The target is a lipocalin-like domain-containing protein from Bacteroidota.

Target sequence: MKRNALLGVMLVVVTSCTQTSKQNAQGDGQYETENNKNLLIGSWVEPNPINKNEVQGVTISNDGTAKSINMATLVYKKWWKEDGKLILVAESIGNGSSSLDTTKYEIIKLTDKELELKDRALTISYKKQ

Starting nanobody, with both chains numbered sequentially: QVQLVESGGGSVQPGESLRLSCQASGRPILYYDMAWYRQAPGKQRELVARISFRGGTNYGDSAWGRFTISRDNTRNTVYLQMTSLNVEDTAVYYCNGVLYARSASSDDGDYWGRGTQVTVSS

The two are predicted to dock like this:
Amino acid sequence: MKRNALLGVMLVVVTSCTQTSKQNAQGDGQYETENNKNLLIGSWVEPNPINKNEVQGVTISNDGTAKSINMATLVYKKWWKEDGKLILVAESIGNGSSSLDTTKYEIIKLTDKELELKDRALTISYKKQ
Amino acid sequence: QVQLVESGGGSVQPGESLRLSCQASGRPILYYDMAWYRQAPGKQRELVARISFRGGTNYGDSAWGRFTISRDNTRNTVYLQMTSLNVEDTAVYYCNGVLYARSASSDDGDYWGRGTQVTVSS
């Protein structure tokens, strides 16, 4: 378990991921630095997939909170990193119900201006605001 | 605009199976949370099954263990496989789609089909 939670969160036992590096590192393990964590902090936006004149996205804060930008039906709550992946917790609201979803995103690209995330077939390409 | 058209309904006997289809047109369902609802005469509409744009599923109490929702984004279609049908499953079944991340000021992306009748009788 990469994240050593303070005693209050040690019970999040999720089993599944065995990959630890950013995508397709060539036999060279990626390492995480303080600069990598600082790069994630900020507001990340993408065009709305239906209305390209609008943006939507997520604000990632140093205190571990996350907040949605211009989205009423996917409401981010918190984030952390685990085994090189970006973990986002969100309330997904739709179809007369809601659920609290935890998603583990592969970080395909991270610079001071770009963040690319992947979960299965879904790829999200953000620009820093 | 998204149009949703259900098919596959019909009359069956208790214990039989049916597969409902919901064909979408106008926009890719890739960006939509999809669901099946049903309404029996004299009852309120209830959730049967939901499948998120990411593939996660939720089932209503009446469907749990007997029905399976699935999606095929390349065919722009959502399915409901119903097994072990009983008389209480008699209802009009509706397909529903909701844009997964719409702005707070917009109702755009909440779409309903006209429904397909499922009748279970001995």

Every structure here is computed, and the effect of every substitution is inferred from those predictions rather than measured.

## Design 1: R54Y

We begin in the nanobody's CDR2 with R54Y, which trades a flexible, positive side chain for an aromatic one. The starting design is the baseline, and since the model cannot place it reliably on the target, R54 has no known partner.

The substitution is predicted to be damaging. The variant cannot be placed either, so no contacts explain the drop, and we keep the arginine.

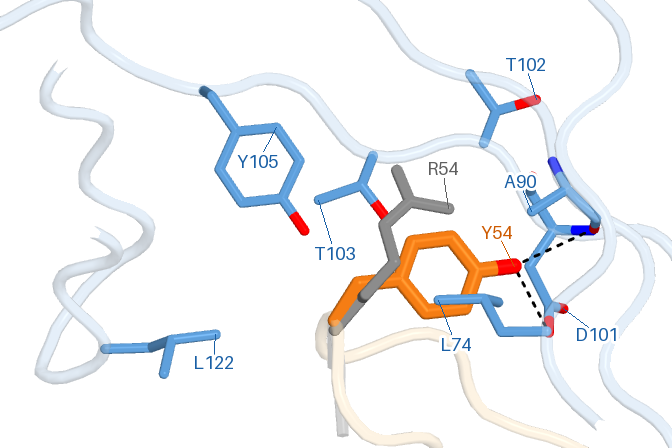
R54Y near target residues D101, T103 and Y105, with the old binder laid onto the new pose, the old side chain gray, the new one orange and the target's residues blue. Throughout, dashed lines are the polar contacts of just the one model drawn; the text counts only contacts that most of the models share.

## Design 2: R54F and R102L

Next, two nanobody arginines become hydrophobic: R54F in CDR2 and R102L in CDR3. Neither has established contacts in the baseline.

Together they are predicted to be damaging, and the pose stays uncertain. Both aromatic replacements for R54 have now come with a loss, although here R102L could be responsible. Neither substitution is kept.

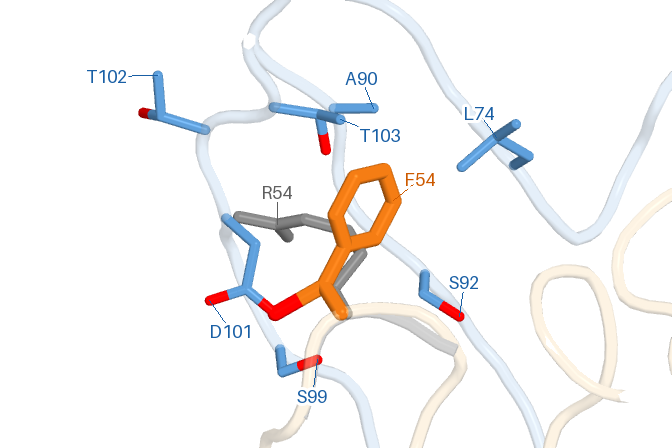
R54F near target residues L74, D101 and T103, with the old binder laid onto the new pose.

## Design 3: R50K

R50K, in the nanobody's CDR2, keeps the positive charge but replaces a flat guanidinium group with an amine. We cannot yet say what R50 touches.

This conservative exchange is predicted to be damaging, so R50 stays. Charge alone may be insufficient here, but there is no dependable pose to check that against.

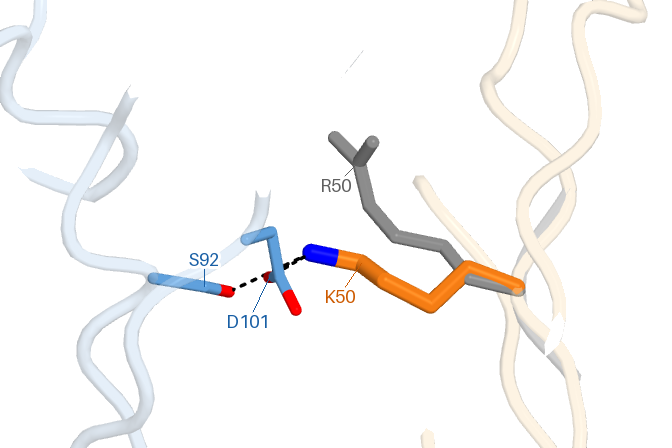
R50K near target residues S92 and D101, with the old binder laid onto the new pose.

## Design 4: Y31L and L99I

Here Y31L removes an aromatic ring from CDR1, while L99I moves a side-chain branch closer to the backbone in CDR3. The partners of both original residues are unknown.

The pair is predicted to be damaging and is set aside. The nanobody still has no settled position, and we cannot divide the effect between the two substitutions.

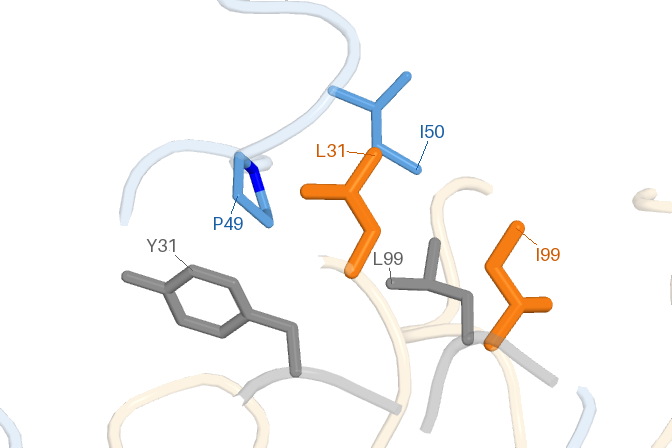
Y31L and L99I with target residues P49 and I50.

## Design 5: A101D and A104G

Now we change two CDR3 alanines, neither with an identifiable contact. A101D adds a negative charge, and A104G removes a methyl group.

A damaging effect is predicted, and both alanines remain. The charge or the extra flexibility could be unhelpful, but the pose is too uncertain to tell.

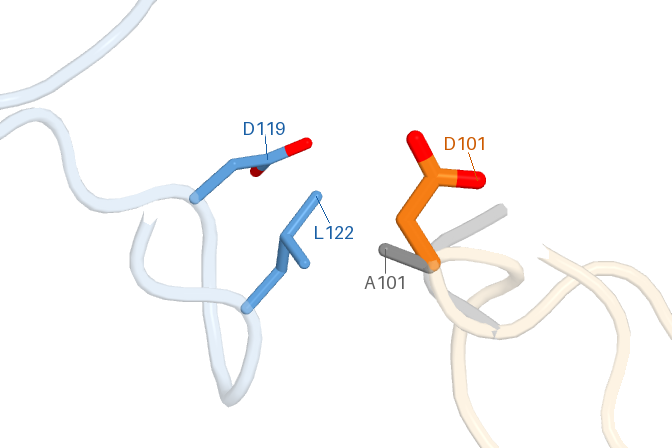
A101D near target residues D119 and L122, with the old binder laid onto the new pose.

## Design 6: A101G

A101G strips the side chain from that same unplaced CDR3 alanine, this time as a lone substitution.

It is predicted to be damaging, leaving the baseline as it was. Glycine may make the loop harder to order, though without a reliable complex that is conjecture.

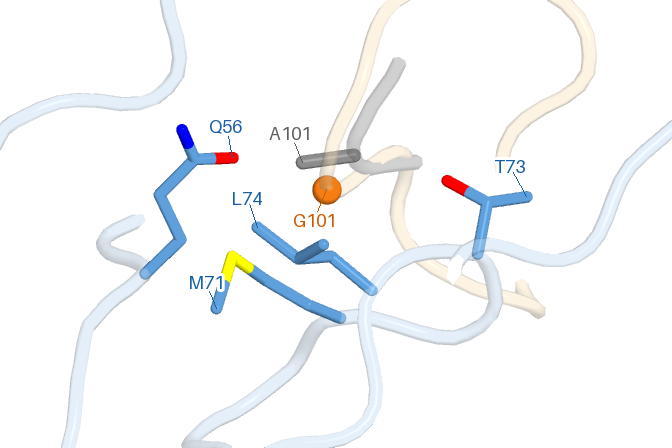
A101G with target residues Q56, M71, T73 and L74.

## Design 7: Y31W

Back in CDR1, Y31W enlarges the ring system and removes the hydroxyl. The tyrosine has no contacts we can trust.

Tryptophan is predicted to be damaging here and is dropped. Extra aromatic surface does not settle the pose, so the structure offers no explanation.

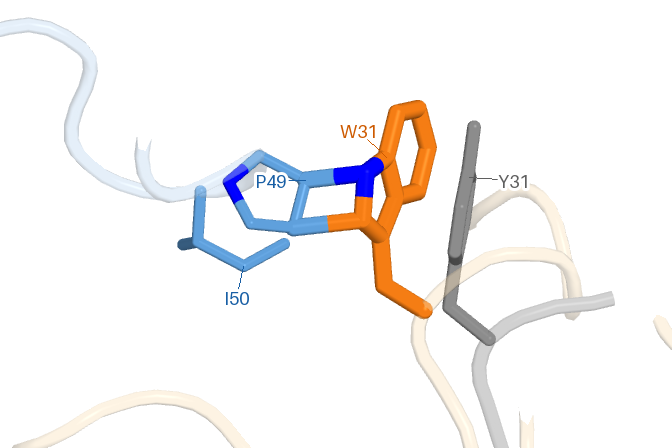
Y31W with target residues P49 and I50.

## Design 8: L99Y

L99Y puts a ring and a hydroxyl into CDR3, in place of a leucine with no established partner.

This is predicted to be strongly advantageous, and it becomes the baseline. We now have a pose to read: the nanobody's Y99 rests against target loop residues P49 and I50 and hydrogen-bonds to the target's Q56. That combination of nonpolar and polar contact plausibly gives the loop a foothold that leucine did not provide.

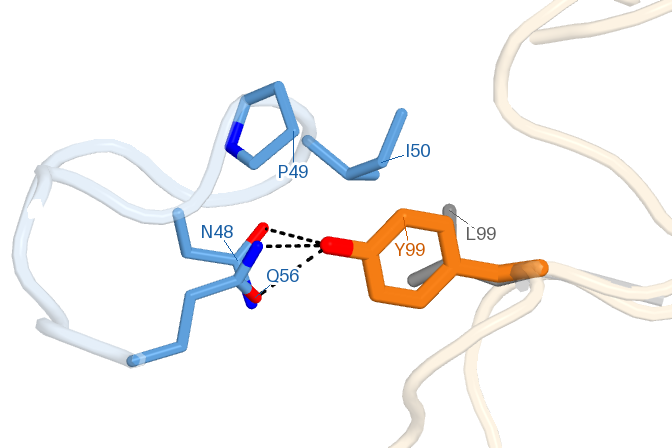
L99Y with target residues N48, P49, I50 and Q56.

## Design 9: Y100V and A101L

Further along CDR3, Y100V shrinks one side chain and A101L enlarges its neighbor. In the baseline, Y100 lies against the target's L74 and hydrogen-bonds through its backbone to the target's T73, while A101 touches the target's M71.

The combination is predicted to be severely damaging, and the pose becomes unreliable. Valine may not reach as far as the ring did, or leucine may crowd the target's methionine. We carry neither forward.

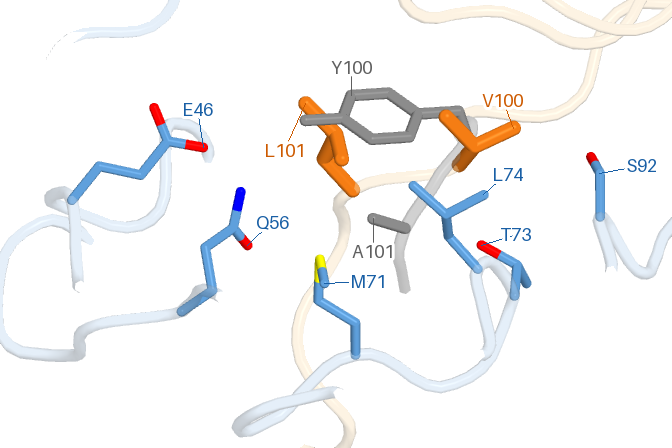
Y100V and A101L with target residues M71, T73 and L74.

## Design 10: R50N

R50N places a short, neutral amide in CDR2. The baseline arginine hydrogen-bonds to the target's S92 side chain and to its backbone at S92 and G94, and lies along the target's G94 and N95.

The change is predicted to be highly damaging, with no credible pose left. Arginine probably suits this stretch because it reaches far and donates several hydrogen bonds at once. Asparagine lacks the reach, and the lysine of design 3 lacks the broad head group. R50 is retained.

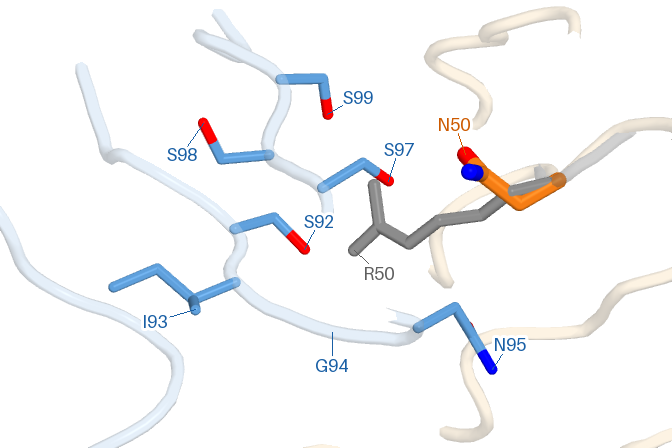
R50N near target residues S92, G94 and N95, with the variant laid onto the earlier pose.

## Design 11: Y31S and D33R

In CDR1, Y31S removes a ring and D33R reverses a charge. Y31 has no consistent target contact in this baseline, and D33 only grazes the target's S92 and I93.

These substitutions are predicted to be very damaging, and the model can no longer place the nanobody. Such sparse contacts do not explain the loss, though a long arginine might be hard to accommodate. The baseline stands.

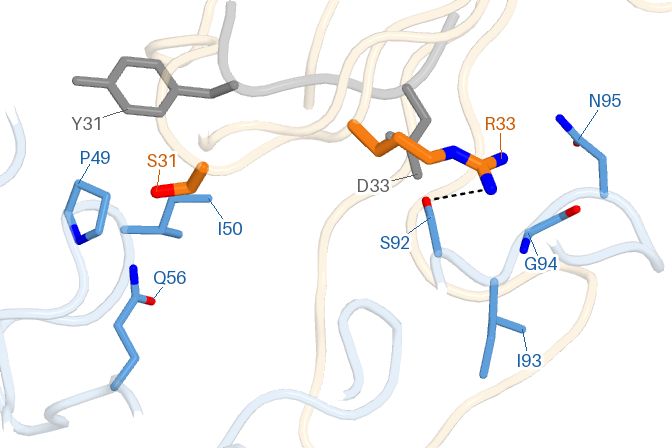
Y31S and D33R with target residues P49, I50, S92 and I93.

## Design 12: Y99T and A104I

Y99T makes one CDR3 residue smaller, and A104I makes another larger. Y99 currently meets the target's P49 and I50 and hydrogen-bonds to its Q56, while A104 just brushes the target's A72.

The pair is predicted to be strongly advantageous, and both substitutions enter the baseline. The backbone of T99 hydrogen-bonds to the target's T73. I104 nestles against the target's N70, M71 and A72, with a backbone hydrogen bond to N70.

The rest of the interface adjusts too. The nanobody's Y31 gains contact with the target's I50, while its D33 backbone and A35 engage the target's N95. One hydrogen bond from the framework's Y37 to N95 is lost, as is the contact between the nanobody's A101 and the target's M71. Threonine may let the loops sit closer while isoleucine covers more surface, but this design alone cannot apportion the gain.

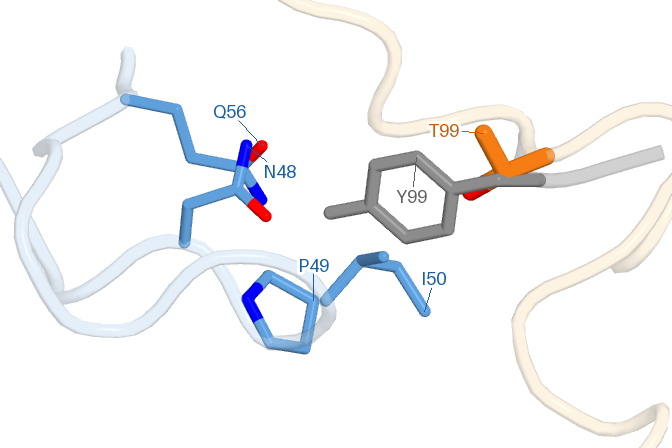
Y99T with target residues N48, P49, I50 and Q56.

## Design 13: Y31F

Y31F removes only a hydroxyl from CDR1. In the current baseline, the tyrosine leans on the target's P49 and I50.

Even so small a change is predicted to be severely damaging, and the pose dissolves. The contacts do not explain this, since phenylalanine keeps the ring and the hydroxyl has no identified bond to the target. Y31 stays.

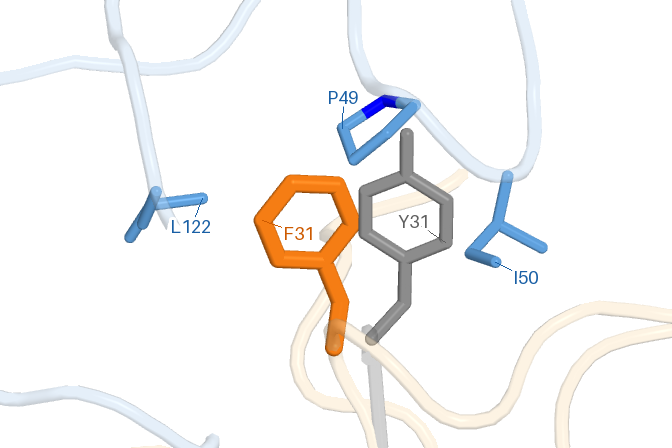
Y31F near target residues P49 and I50, with the variant laid onto the earlier pose.

## Design 14: Y100D and S106G

Y100D introduces an acid into CDR3, and S106G loosens the loop further along. Y100 sits against the target's M71 and L74, with a backbone hydrogen bond to the target's T73. S106 makes no lasting contact.

The prediction is a strongly damaging effect, without a trustworthy pose, so both are discarded. Aspartate would be a poor partner for those two hydrophobic side chains. That reading also fits the loss of the ring in design 9, but each design carries a second substitution.

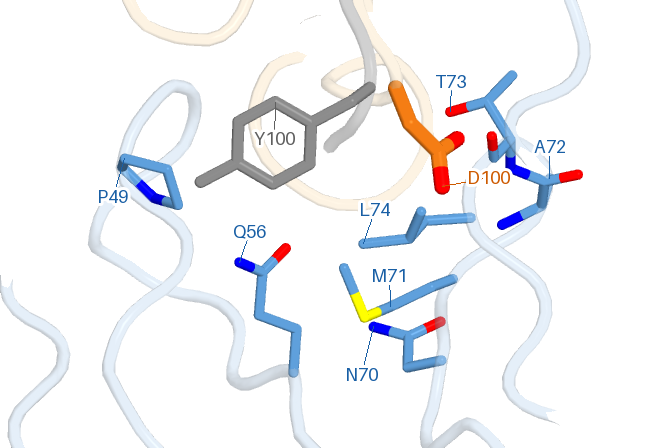
Y100D near target residues M71, T73 and L74, with the variant laid onto the earlier pose.

## Design 15: L30V and Y32W

L30V shortens a CDR1 side chain that only skims the target's L122. Y32W enlarges one that presses against the target's I50.

Together they are predicted to be highly damaging, and the placement becomes uncertain. Tryptophan may be too bulky beside the target's I50, or valine may reshape CDR1. We keep the original residues.

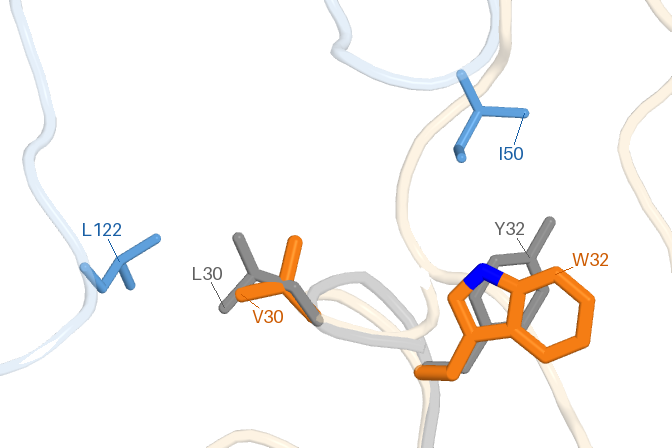
L30V and Y32W near target residues I50 and L122, with the variant laid onto the earlier pose.

## Design 16: M34N and N58S

M34N makes a CDR1 residue polar, and N58S shortens one in CDR2. M34 has only glancing contact with the target's N95, while N58 hydrogen-bonds to the target's backbone at S98.

This design is predicted to be very damaging and yields no reliable pose. Serine may fall short of that backbone. Alternatively, because this methionine usually points into a nanobody's core, asparagine may disturb the support for the loops. Neither is adopted.

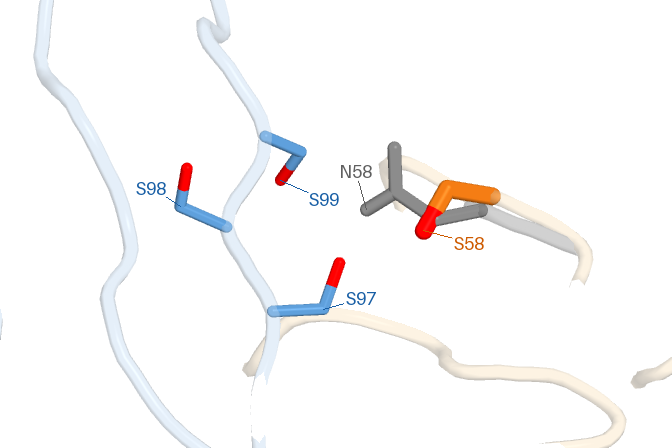
N58S near target residues S97, S98 and S99, with the variant laid onto the earlier pose.

## Design 17: R102N

R102N shortens and neutralizes a CDR3 side chain. The arginine lies against the target's T73, and its backbone hydrogen-bonds both to that threonine and to the target's A72 backbone.

Asparagine is predicted to be severely damaging, with the pose lost, so R102 remains. Backbone bonds could in principle survive the exchange, which suggests that arginine's length or charge helps hold the loop in place. The leucine in design 2 also lacked both.

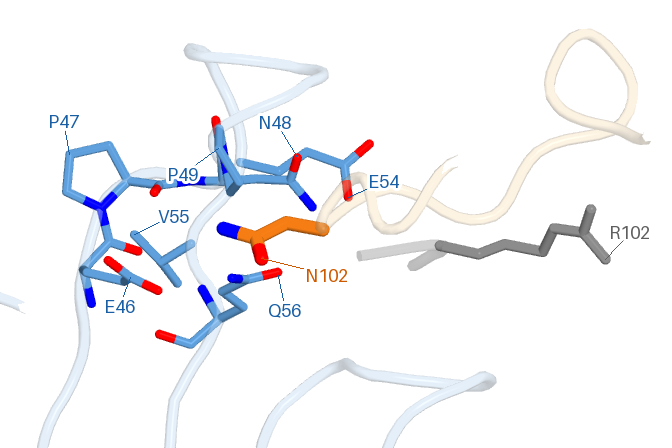
R102N near target residues N48, P49 and E54, with the variant laid onto the earlier pose.

## Design 18: T99Y

T99Y returns tyrosine to this CDR3 position while I104 stays in place. The baseline threonine contacts the target's T73 through a backbone hydrogen bond.

The substitution is predicted to be strongly damaging, although a pose survives. Y99 meets the target's N48, P49 and I50 and hydrogen-bonds to its Q56. The nanobody's Y100 also gains a bond to Q56, and its A101 regains contact with the target's M71. However, Y31 loses the target's I50, Y100 loses the target's M71, and A101 loses its backbone bond to the target's N48.

The large ring apparently makes its own contacts at its neighbors' expense. Threonine is therefore favored when I104 is present, and we keep it.

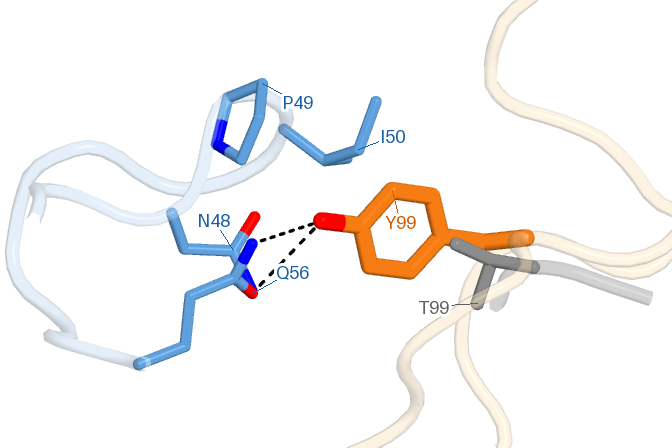
T99Y with target residues N48, P49, I50 and Q56.

## The resulting nanobody

The best design overall is design 12, which differs from the start by L99T and A104I. It is predicted to be far better than the start, with moderate confidence in its interface.

Final sequence: QVQLVESGGGSVQPGESLRLSCQASGRPILYYDMAWYRQAPGKQRELVARISFRGGTNYGDSAWGRFTISRDNTRNTVYLQMTSLNVEDTAVYYCNGVTYARSISSDDGDYWGRGTQVTVSS

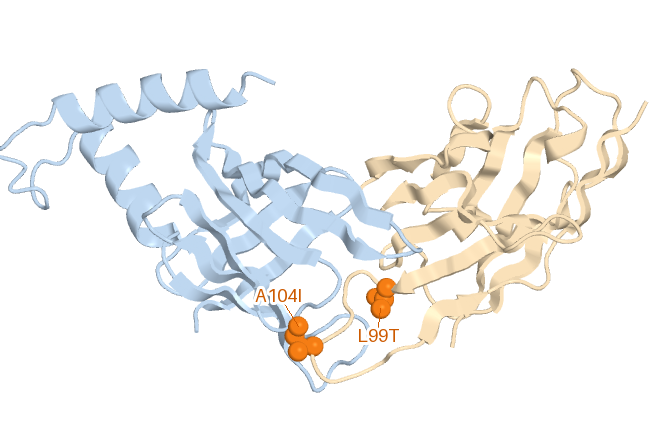
The whole final complex, with the target pale blue, the nanobody pale orange and the side chains that differ from the start shown as orange spheres.

So what does this target want? Along its stretch from N70 to L74, the predictions favor a CDR3 that lies close enough to hydrogen-bond through its backbone. That means compact threonine at nanobody position 99, aromatic Y100, small A101 and long, basic R102. Hydrophobic I104 completes the patch, although its benefit is never tested alone.

At the target's P49 and I50, the predictions favor CDR1 tyrosines, with Y31 touching both and Y32 touching I50, supported by the nanobody's R27. Every design that replaces Y31 fares worse, even with phenylalanine.

From the target's S92 to Y105, the modelled interface is largely polar. The nanobody's R50 hydrogen-bonds to the target's S92, G94, N95 and S99, and its R54 to the target's T103 and Y105. The nanobody's N58 bonds to the target's backbone at S98, while its D33, A35, Y37, N96 and V98 gather around the target's N95.

The predictions argue against replacing the nanobody's R50, R54 or R102, putting glycine at its position 101, or combining a bulky ring at 99 with I104. On evidence from paired substitutions only, they also discourage removing its Y100 ring or enlarging Y32. Above all, they favor side chains that leave room for their neighbors to reach the target.